# Substitutions in a minibinder against a Caldilineaceae nucleotidyltransferase domain

The target is a nucleotidyltransferase domain-containing protein from Caldilineaceae.

Target sequence: MATERETAVNRTTLDPAWQRFAAYVRARNAEVVRQTEAEAARSRAEAEAIAAMLRERFGATRVILFGSLARGRFRLDSDIDLAVAGLAKGDLFRAMADALEFTNRWVDIKPLEEVDPHFRLRILETGIDL

Starting binder: SMKVILTVKQMDKLIEFVKKNGYDDLAPLYEKILAKHKASKKGDKLLVSFPFDEDDSSEMAKKVRKAIKEILKEN

A model of the two together, with the target as the first chain:
């Protein structure tokens, strides 16, 4: 009997080995989903802590979460994206350095006063105030 | 933000460049990135994110991009 035909049939629901492999793949995919959801929740908490720090240390008047975390499209390799109003122009790099104390992710800080008007409007309409 | 893969030695050169050119606000950021990488024990190469976009036309962004290109050429 041809091994390739048995292999093709074995990739269906007829072979116990294929069933165990398919069950393994389903369990792994469910674990990736759980990990992604857990990381999104952790990153949201980190973003909230960073927002509090930016208000306290840098006088930020508004901190808006945007990007994949705000849209519910977070991936395990995603950055934390923040738009910040009231940050003094010379403070950006220090603010970014301090933000790295709160997370192992890259934190992208965009001064709201300096982004282009179309991007600013989108952030204001679709972002999450922290 | 722009991301580049650097060795630890190349990152040291970038930090030295930033300090020598009076970009003192940027130096602490890069020093923190390098310190976090060393603590992670992830080997010699690090993925460095830069706090300026590819179309940023500021003099600092231009000079830093040029320095990165020169550092990458040296190995």
């Amino acid at each position: 009997m041809a091994t390739e035909r048995e292999t093709a049939v074995n990739r269906t629901t007829l072979d116990p080995a294929w069933q165990r492999f398919a069950a393994y793949v389903r369990a792994r995919n469910a674990e990736v989903v759980r990990q992604t959801e857990a990381e999104a929740a952790r990153s949201r908490a980190e973003a909230e802590a960073i927002a509090a720090m930016l208000r306290e240390r840098f006088g930020a008047t508004r901190v808006i979460l945007f990007g994949s975390l705000a849209r519910g499209r977070f991936r395990l390799d995603s950055d934390i994206d923040l738009a910040v109003a009231g940050l003094a122009k010379g403070d950006l790099f220090r603010a970014m350095a301090d933000a790295l104390e709160f997370t192992n992710r890259w934190v992208d800080i965009k001064p709201l006063e300096e982004v282009d008007p179309h991007f600013r409007l989108r952030i204001l309409e679709t972002g999450i105030d922290l | 933000s722009m991301k580049v893969i650097l060795t630890v030695k190349q990152m040291d050169k970038l930090i030295e460049f930033v300090k020598k050119n009076g970009y003192d606000d940027l130096a602490p950021l890069y020093e923190k990135i390098l310190a976090k990488h060393k603590a992670s024990k992830k080997g010699d190469k690090l993925l460095v994110s830069f706090p300026f976009d590819e179309d940023d036309s500021s003099e600092m962004a231009k000079k830093v991009r040029k320095a990165i290109k020169e550092i990458l050429k040296e190995n």

Every structure and binding outcome here is a computed prediction, not a measurement.

## 1. What happens when the binder changes Leu29 to Glu, Ser49 to Asn and Asp53 to Met?

Computed binding goes down sharply, and the binder has no reliable placement. Leu29, in its second helix, had nestled against the target's Met96, Ala97 and Trp106. Ser49, in its second strand, had touched Trp106, and loop residue Asp53 had formed a salt bridge with the target's Lys110. Burying a charge among nonpolar groups is a plausible cause, but the substitutions cannot be separated.

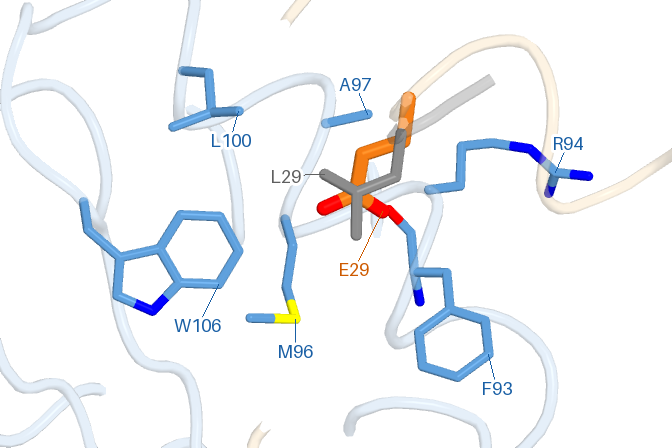
Leu29 to Glu, overlaid on the earlier pose near Met96, Ala97 and Trp106, with the old side chain gray, the new one orange and target residues blue. Here and below, any dashes link polar atoms that lie close in one sampled model; the text counts only contacts that most of the models share.

## 2. What about Leu29 to Val on its own?

This is predicted to weaken binding, again leaving the pose uncertain. Valine is nonpolar but shorter and branched closer to the backbone, so it may fail to span the target's Met96, Ala97 and Trp106 as leucine does.

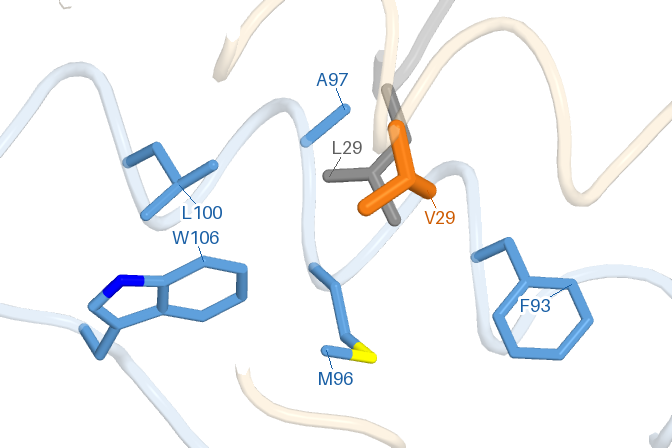
Leu29 to Val beside the target's Met96, Ala97 and Trp106.

## 3. How do Lys41 to Gly, Leu46 to Met and Glu74 to Gln fare together?

The variant outperforms in silico and becomes the running best. These positions lie in a binder loop, the second strand and the third helix, respectively. None keeps hold of the target before or after, so the contacts do not explain the gain.

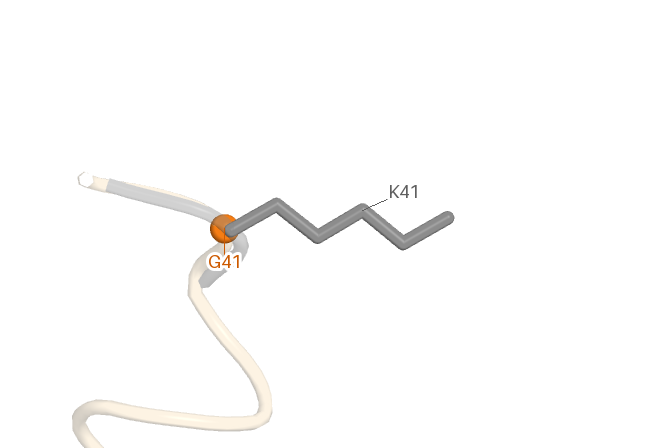
Lys41 to Gly, with no target residue near enough to draw.

## 4. What does Leu29 to Lys do in the second helix?

Predicted binding is much weaker, and no dependable pose emerges. In the running best, leucine touches the target's Phe93, Met96, Ala97 and Trp106. Lysine has a long hydrocarbon stem, but its charged tip is probably costly to bury in this patch.

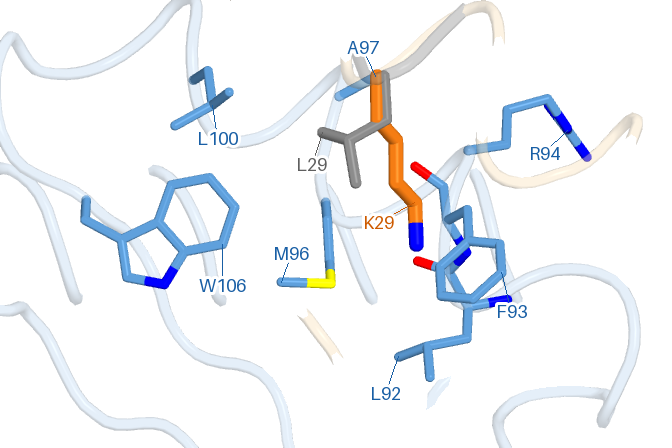
Leu29 to Lys, overlaid on the earlier pose near the target's Phe93, Met96, Ala97 and Trp106.

## 5. Where do Asp25 to Tyr and Lys36 to Arg, both in the second helix, lead?

Computed binding stays about level, and neither is kept. Tyrosine rests against the target's Phe93, as aspartate did. Arginine preserves lysine's hydrogen bonds to the backbone of the target's Leu100 and Thr103, adds one to Asn104 and leans on Leu100. Losses may offset these gains: the binder's Pro51, Asp53 and Met60 let go of the target's Met96, Lys110 and Phe93, respectively.

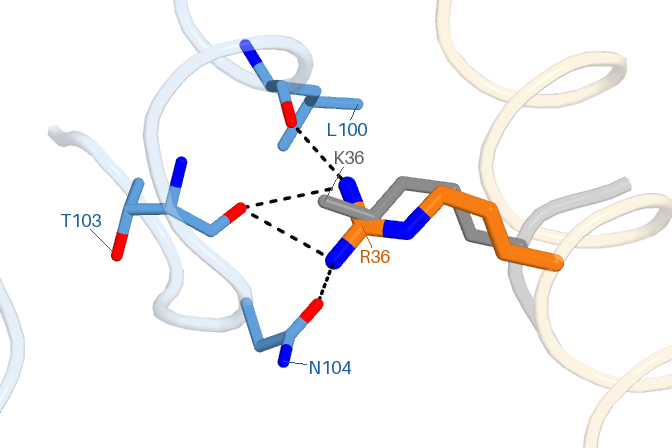
Lys36 to Arg with the target's Leu100, Thr103 and Asn104.

## 6. And Asp12 to Glu with Ser49 to Arg?

The pair is predicted to strengthen binding and is carried forward. Position 12, in the first helix, makes no lasting target contact. Arg49 keeps serine's contact with the target's Trp106 and adds a salt bridge to Asp79, which the binder's Lys3 releases. The binder also loses Ile33's contact with Trp106 and Asp53's bridge to the target's Lys110. Arginine suits an acid beside an aromatic ring, but neither substitution can claim the gain alone.

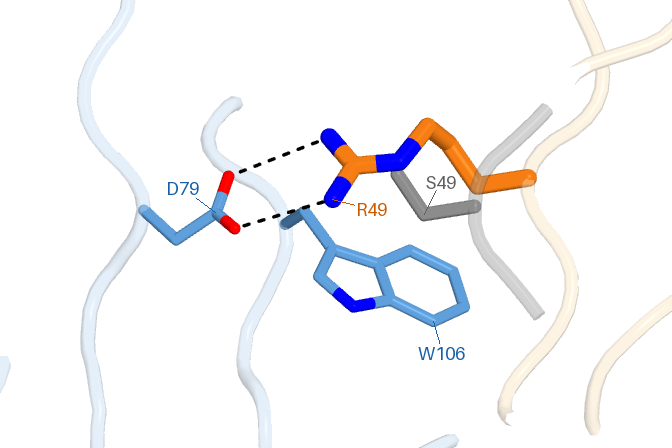
Ser49 to Arg with the target's Asp79 and Trp106.

## 7. What follows from Val18 to Leu together with Arg49 back to Ser?

Computed binding goes up, making this the running best. Position 18, in the first helix, stays clear of the interface. Ser49 still touches the target's Trp106, while the binder's Lys3 takes back the bridge to Asp79. The binder's Leu29 regains Trp106, and its Lys32 hydrogen-bonds to the target's Ala97 backbone. The arginine is evidently dispensable, though the credit cannot be divided.

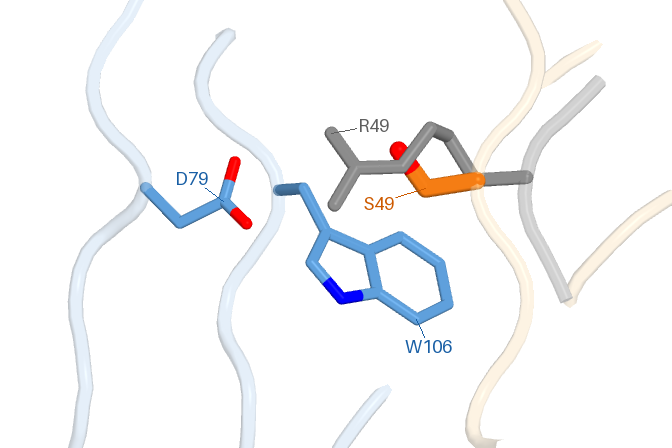
Arg49 to Ser with the target's Asp79 and Trp106.

## 8. How does the loop after the second strand respond to Phe50 to Leu and Pro51 to Arg?

The variant underperforms badly in silico, with no trustworthy pose. Phe50 had only grazed the target's Trp106, whereas Pro51 had sat against Phe93, Met96 and Trp106. Exchanging that compact, rigid ring for a long, charged chain is the likelier cause, although it is not tested alone.

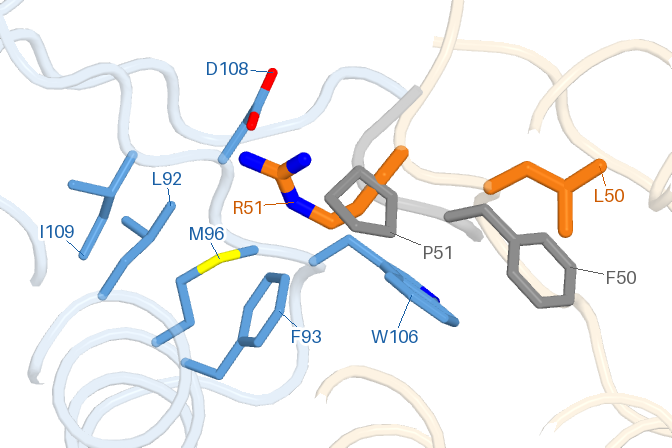
Pro51 to Arg and Phe50 to Leu near the target's Phe93, Met96 and Trp106.

## 9. What comes of Leu26 to Ala, Lys32 to Arg and Lys36 to Leu along the second helix?

Together they are predicted to diminish binding greatly. Ala26 still meets the target's Phe93, and Arg32 keeps lysine's contacts with Ala97 and Leu100. Leu36, however, cannot donate side-chain hydrogen bonds, and those to the target's Leu100, Thr103 and Asn104 vanish. The binder's Asp25 also loses Phe93, while its Ile33 and Pro51 lose Trp106. The missing hydrogen bonds probably matter, but the smaller side chain at 26 may contribute too.

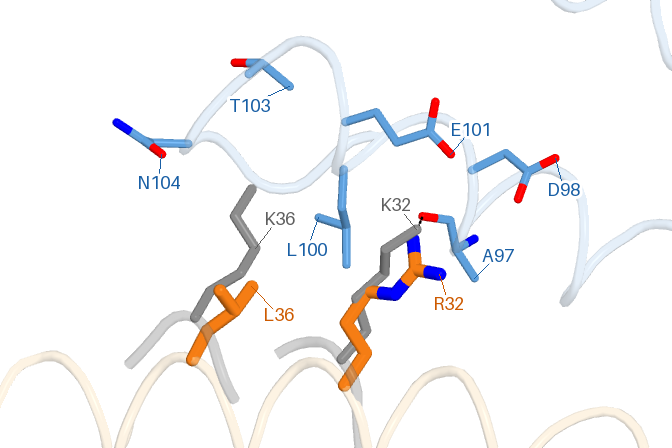
Lys32 to Arg and Lys36 to Leu near the target's Ala97, Leu100, Thr103 and Asn104.

## 10. What is the effect of Phe50 to Met alone?

Predicted binding is essentially unchanged, and the running best stands. Both side chains merely brush the target's Trp106, although the binder's Pro51 loses its contact with that ring. This loop position seems not to need an aromatic residue, which fits the suspicion about Pro51 in round 8.

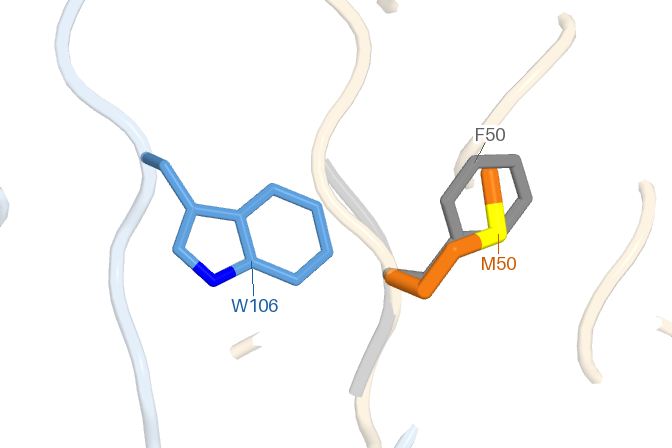
Phe50 to Met beside the target's Trp106.

## 11. How about Leu26 to Ile in the second helix?

Computed binding goes down. Isoleucine touches the target's Phe93 as leucine did, but the binder's neighboring Asp25 no longer does. The two side chains are the same size, so branching nearer the backbone may disturb the helix or its fit against the ring.

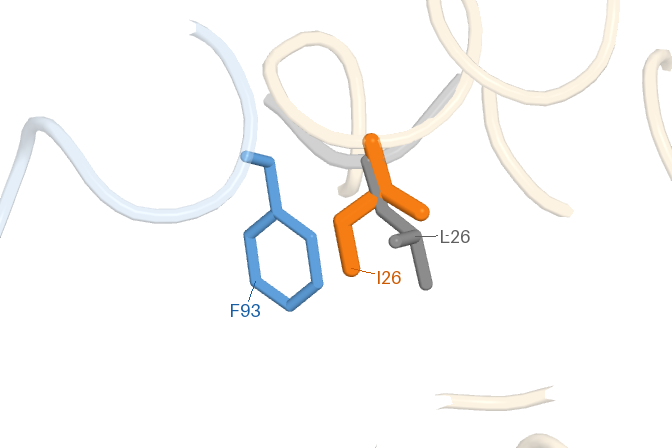
Leu26 to Ile beside the target's Phe93.

## 12. What happens with Leu29 to Phe, Ile33 to Tyr and Lys36 to Glu?

Predicted binding is far weaker, and the binder adopts a different pose. Leu29 and Ile33 had both covered the target's Leu100 and Trp106, with Lys36 hydrogen-bonding nearby. Now Phe29 lies against the target's Trp18 and Phe21, Tyr33 finds no stable partner, and Glu36 only skims the target's Arg11. Two bulky rings and a reversed charge on one helix face probably spoil the original fit.

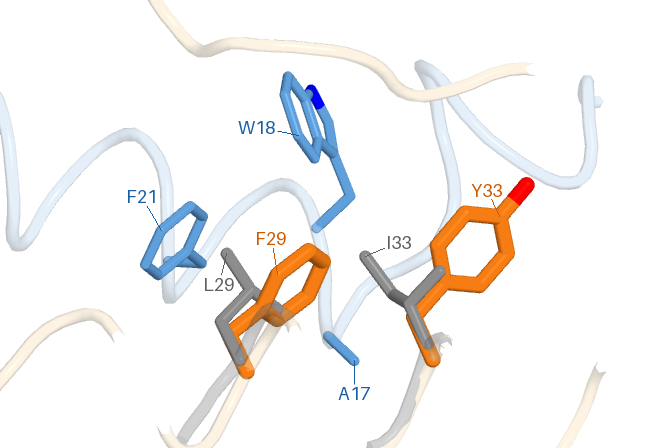
Leu29 to Phe and Ile33 to Tyr, with the old binder overlaid on the new pose near the target's Ala17, Trp18 and Phe21.

## 13. What if the same helix takes Asp25 to Ser, Tyr30 to Ile and Lys36 to Ser?

Computed binding goes down steeply, and the placement becomes unreliable. Asp25 had touched the target's Phe93, and Tyr30 had just reached Trp106. Serine can donate a hydrogen bond, but it is probably too short to replace Lys36 at the target's Leu100, Thr103 and Asn104. The other two substitutions may share the blame.

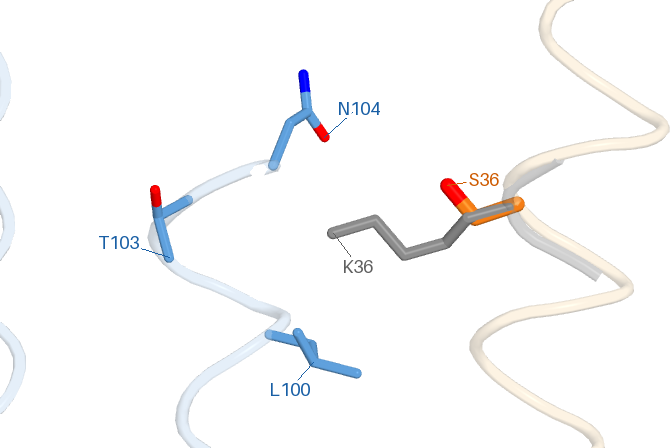
Lys36 to Ser, overlaid on the earlier pose near the target's Leu100, Thr103 and Asn104.

## 14. What do Ile33 to Pro and Lys36 to Arg do?

They are predicted to weaken binding severely, leaving no credible pose. Arg36 kept lysine's hydrogen bonds in round 5, so suspicion falls on proline. It lacks the backbone hydrogen a helix needs, and it removes the isoleucine that covered the target's Leu100 and Trp106.

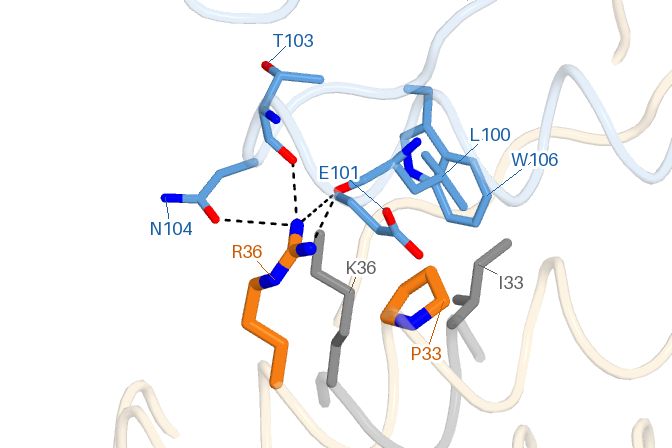
Lys36 to Arg and Ile33 to Pro near the target's Leu100, Thr103, Asn104 and Trp106.

## 15. How does Ala27 to Ser combine with Ser49 to Tyr?

This variant underperforms by a wide margin in silico. Position 27, in the second helix, has no sustained target contact either way. Tyr49 touches the target's Trp106 as serine did, but the binder's Leu29 and Ile33 lose that ring, and its Lys3 loses the bridge to the target's Asp79.

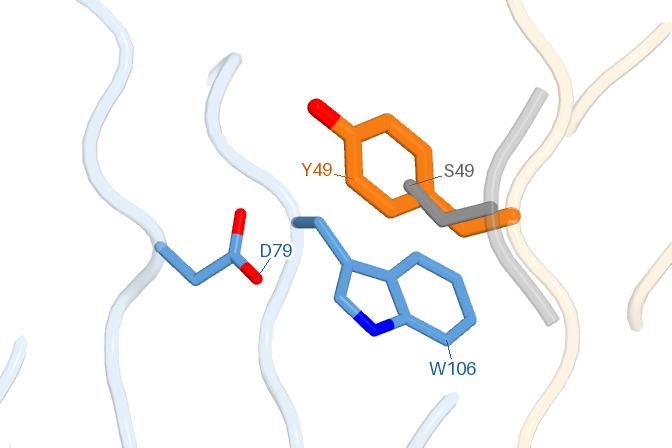
Ser49 to Tyr with the target's Asp79 and Trp106.

## 16. And Ser49 to Tyr by itself?

Predicted binding is again much weaker, so tyrosine alone is enough for a large loss. It still meets the target's Trp106, but the binder's Lys3, Leu29 and Lys32 part from the target's Asp79, Trp106 and Leu100, respectively. Length alone is an unlikely cause, since flexible arginine was accommodated here. A rigid ring may crowd its neighbors without offering Asp79 a positive charge.

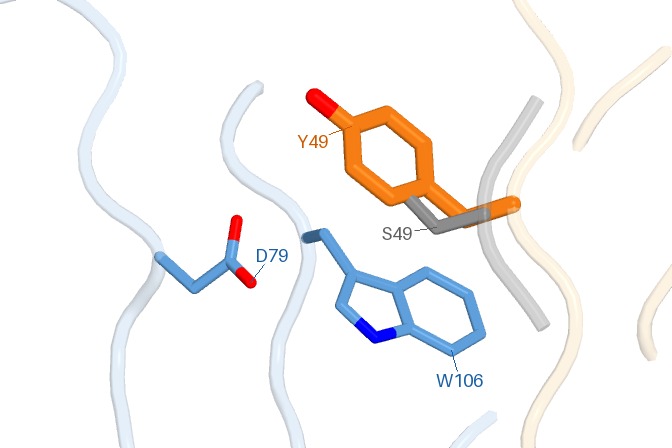
Ser49 to Tyr as a single substitution, beside the target's Asp79 and Trp106.

## 17. What does Pro28 to Leu do in the second helix?

It is predicted to boost binding and is kept. Neither residue engages the target steadily, but the binder's Asp25 gains a close contact and a salt bridge with the target's Arg94. Its Lys32 gives up the target's Leu100 and the hydrogen bond to Ala97. Removing proline may let the helix settle into a more favorable position.

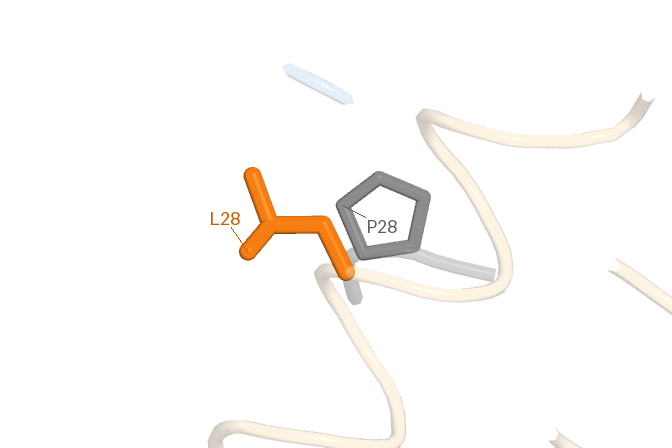
Pro28 to Leu, with no target residue near enough to draw.

## What does this target want from a binder?

The best design overall comes from round 17, with a confidently modelled interface and far stronger predicted binding than the start. It carries Asp12 to Glu, Val18 to Leu, Pro28 to Leu, Lys41 to Gly, Leu46 to Met and Glu74 to Gln, none at a position in steady contact with the target.

Final binder: SMKVILTVKQMEKLIEFLKKNGYDDLALLYEKILAKHKASGKGDKMLVSFPFDEDDSSEMAKKVRKAIKEILKQN

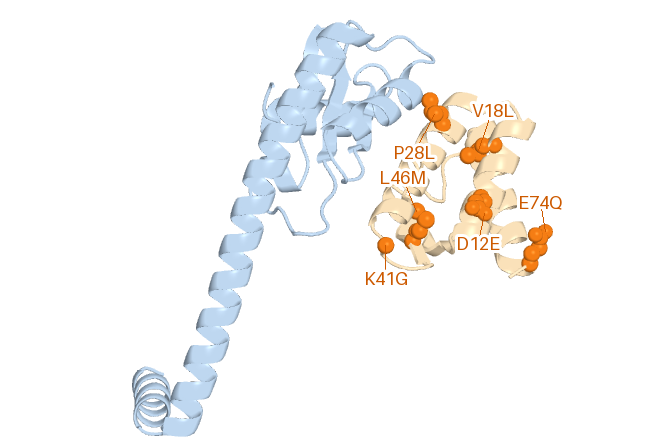
The final complex, with the target pale blue, the binder pale orange and side chains that differ from the start as orange spheres.

The predictions favor a snug nonpolar cover for the target's helical Phe93, Met96, Ala97 and Leu100 and its loop residue Trp106. The binder supplies this with leucines at 26 and 29, Ile33 and Pro51, supported by Met60 and a small serine at 49.

Around the rim, they favor a long, positively charged hydrogen-bond donor at binder position 36, reaching the target's Leu100 and Thr103 backbone and Asn104. The binder's Lys3 and Asp25 pair with the target's Asp79 and Arg94, and its second helix does better with leucine than proline at 28.

The predictions disfavor lysine or valine at binder position 29, isoleucine at 26 and tyrosine at 49. On the less certain evidence of combined substitutions, they also argue against glutamate at 29, aromatic rings at 29 and 33, proline at 33, arginine at 51, and short, nonpolar or acidic residues at 36.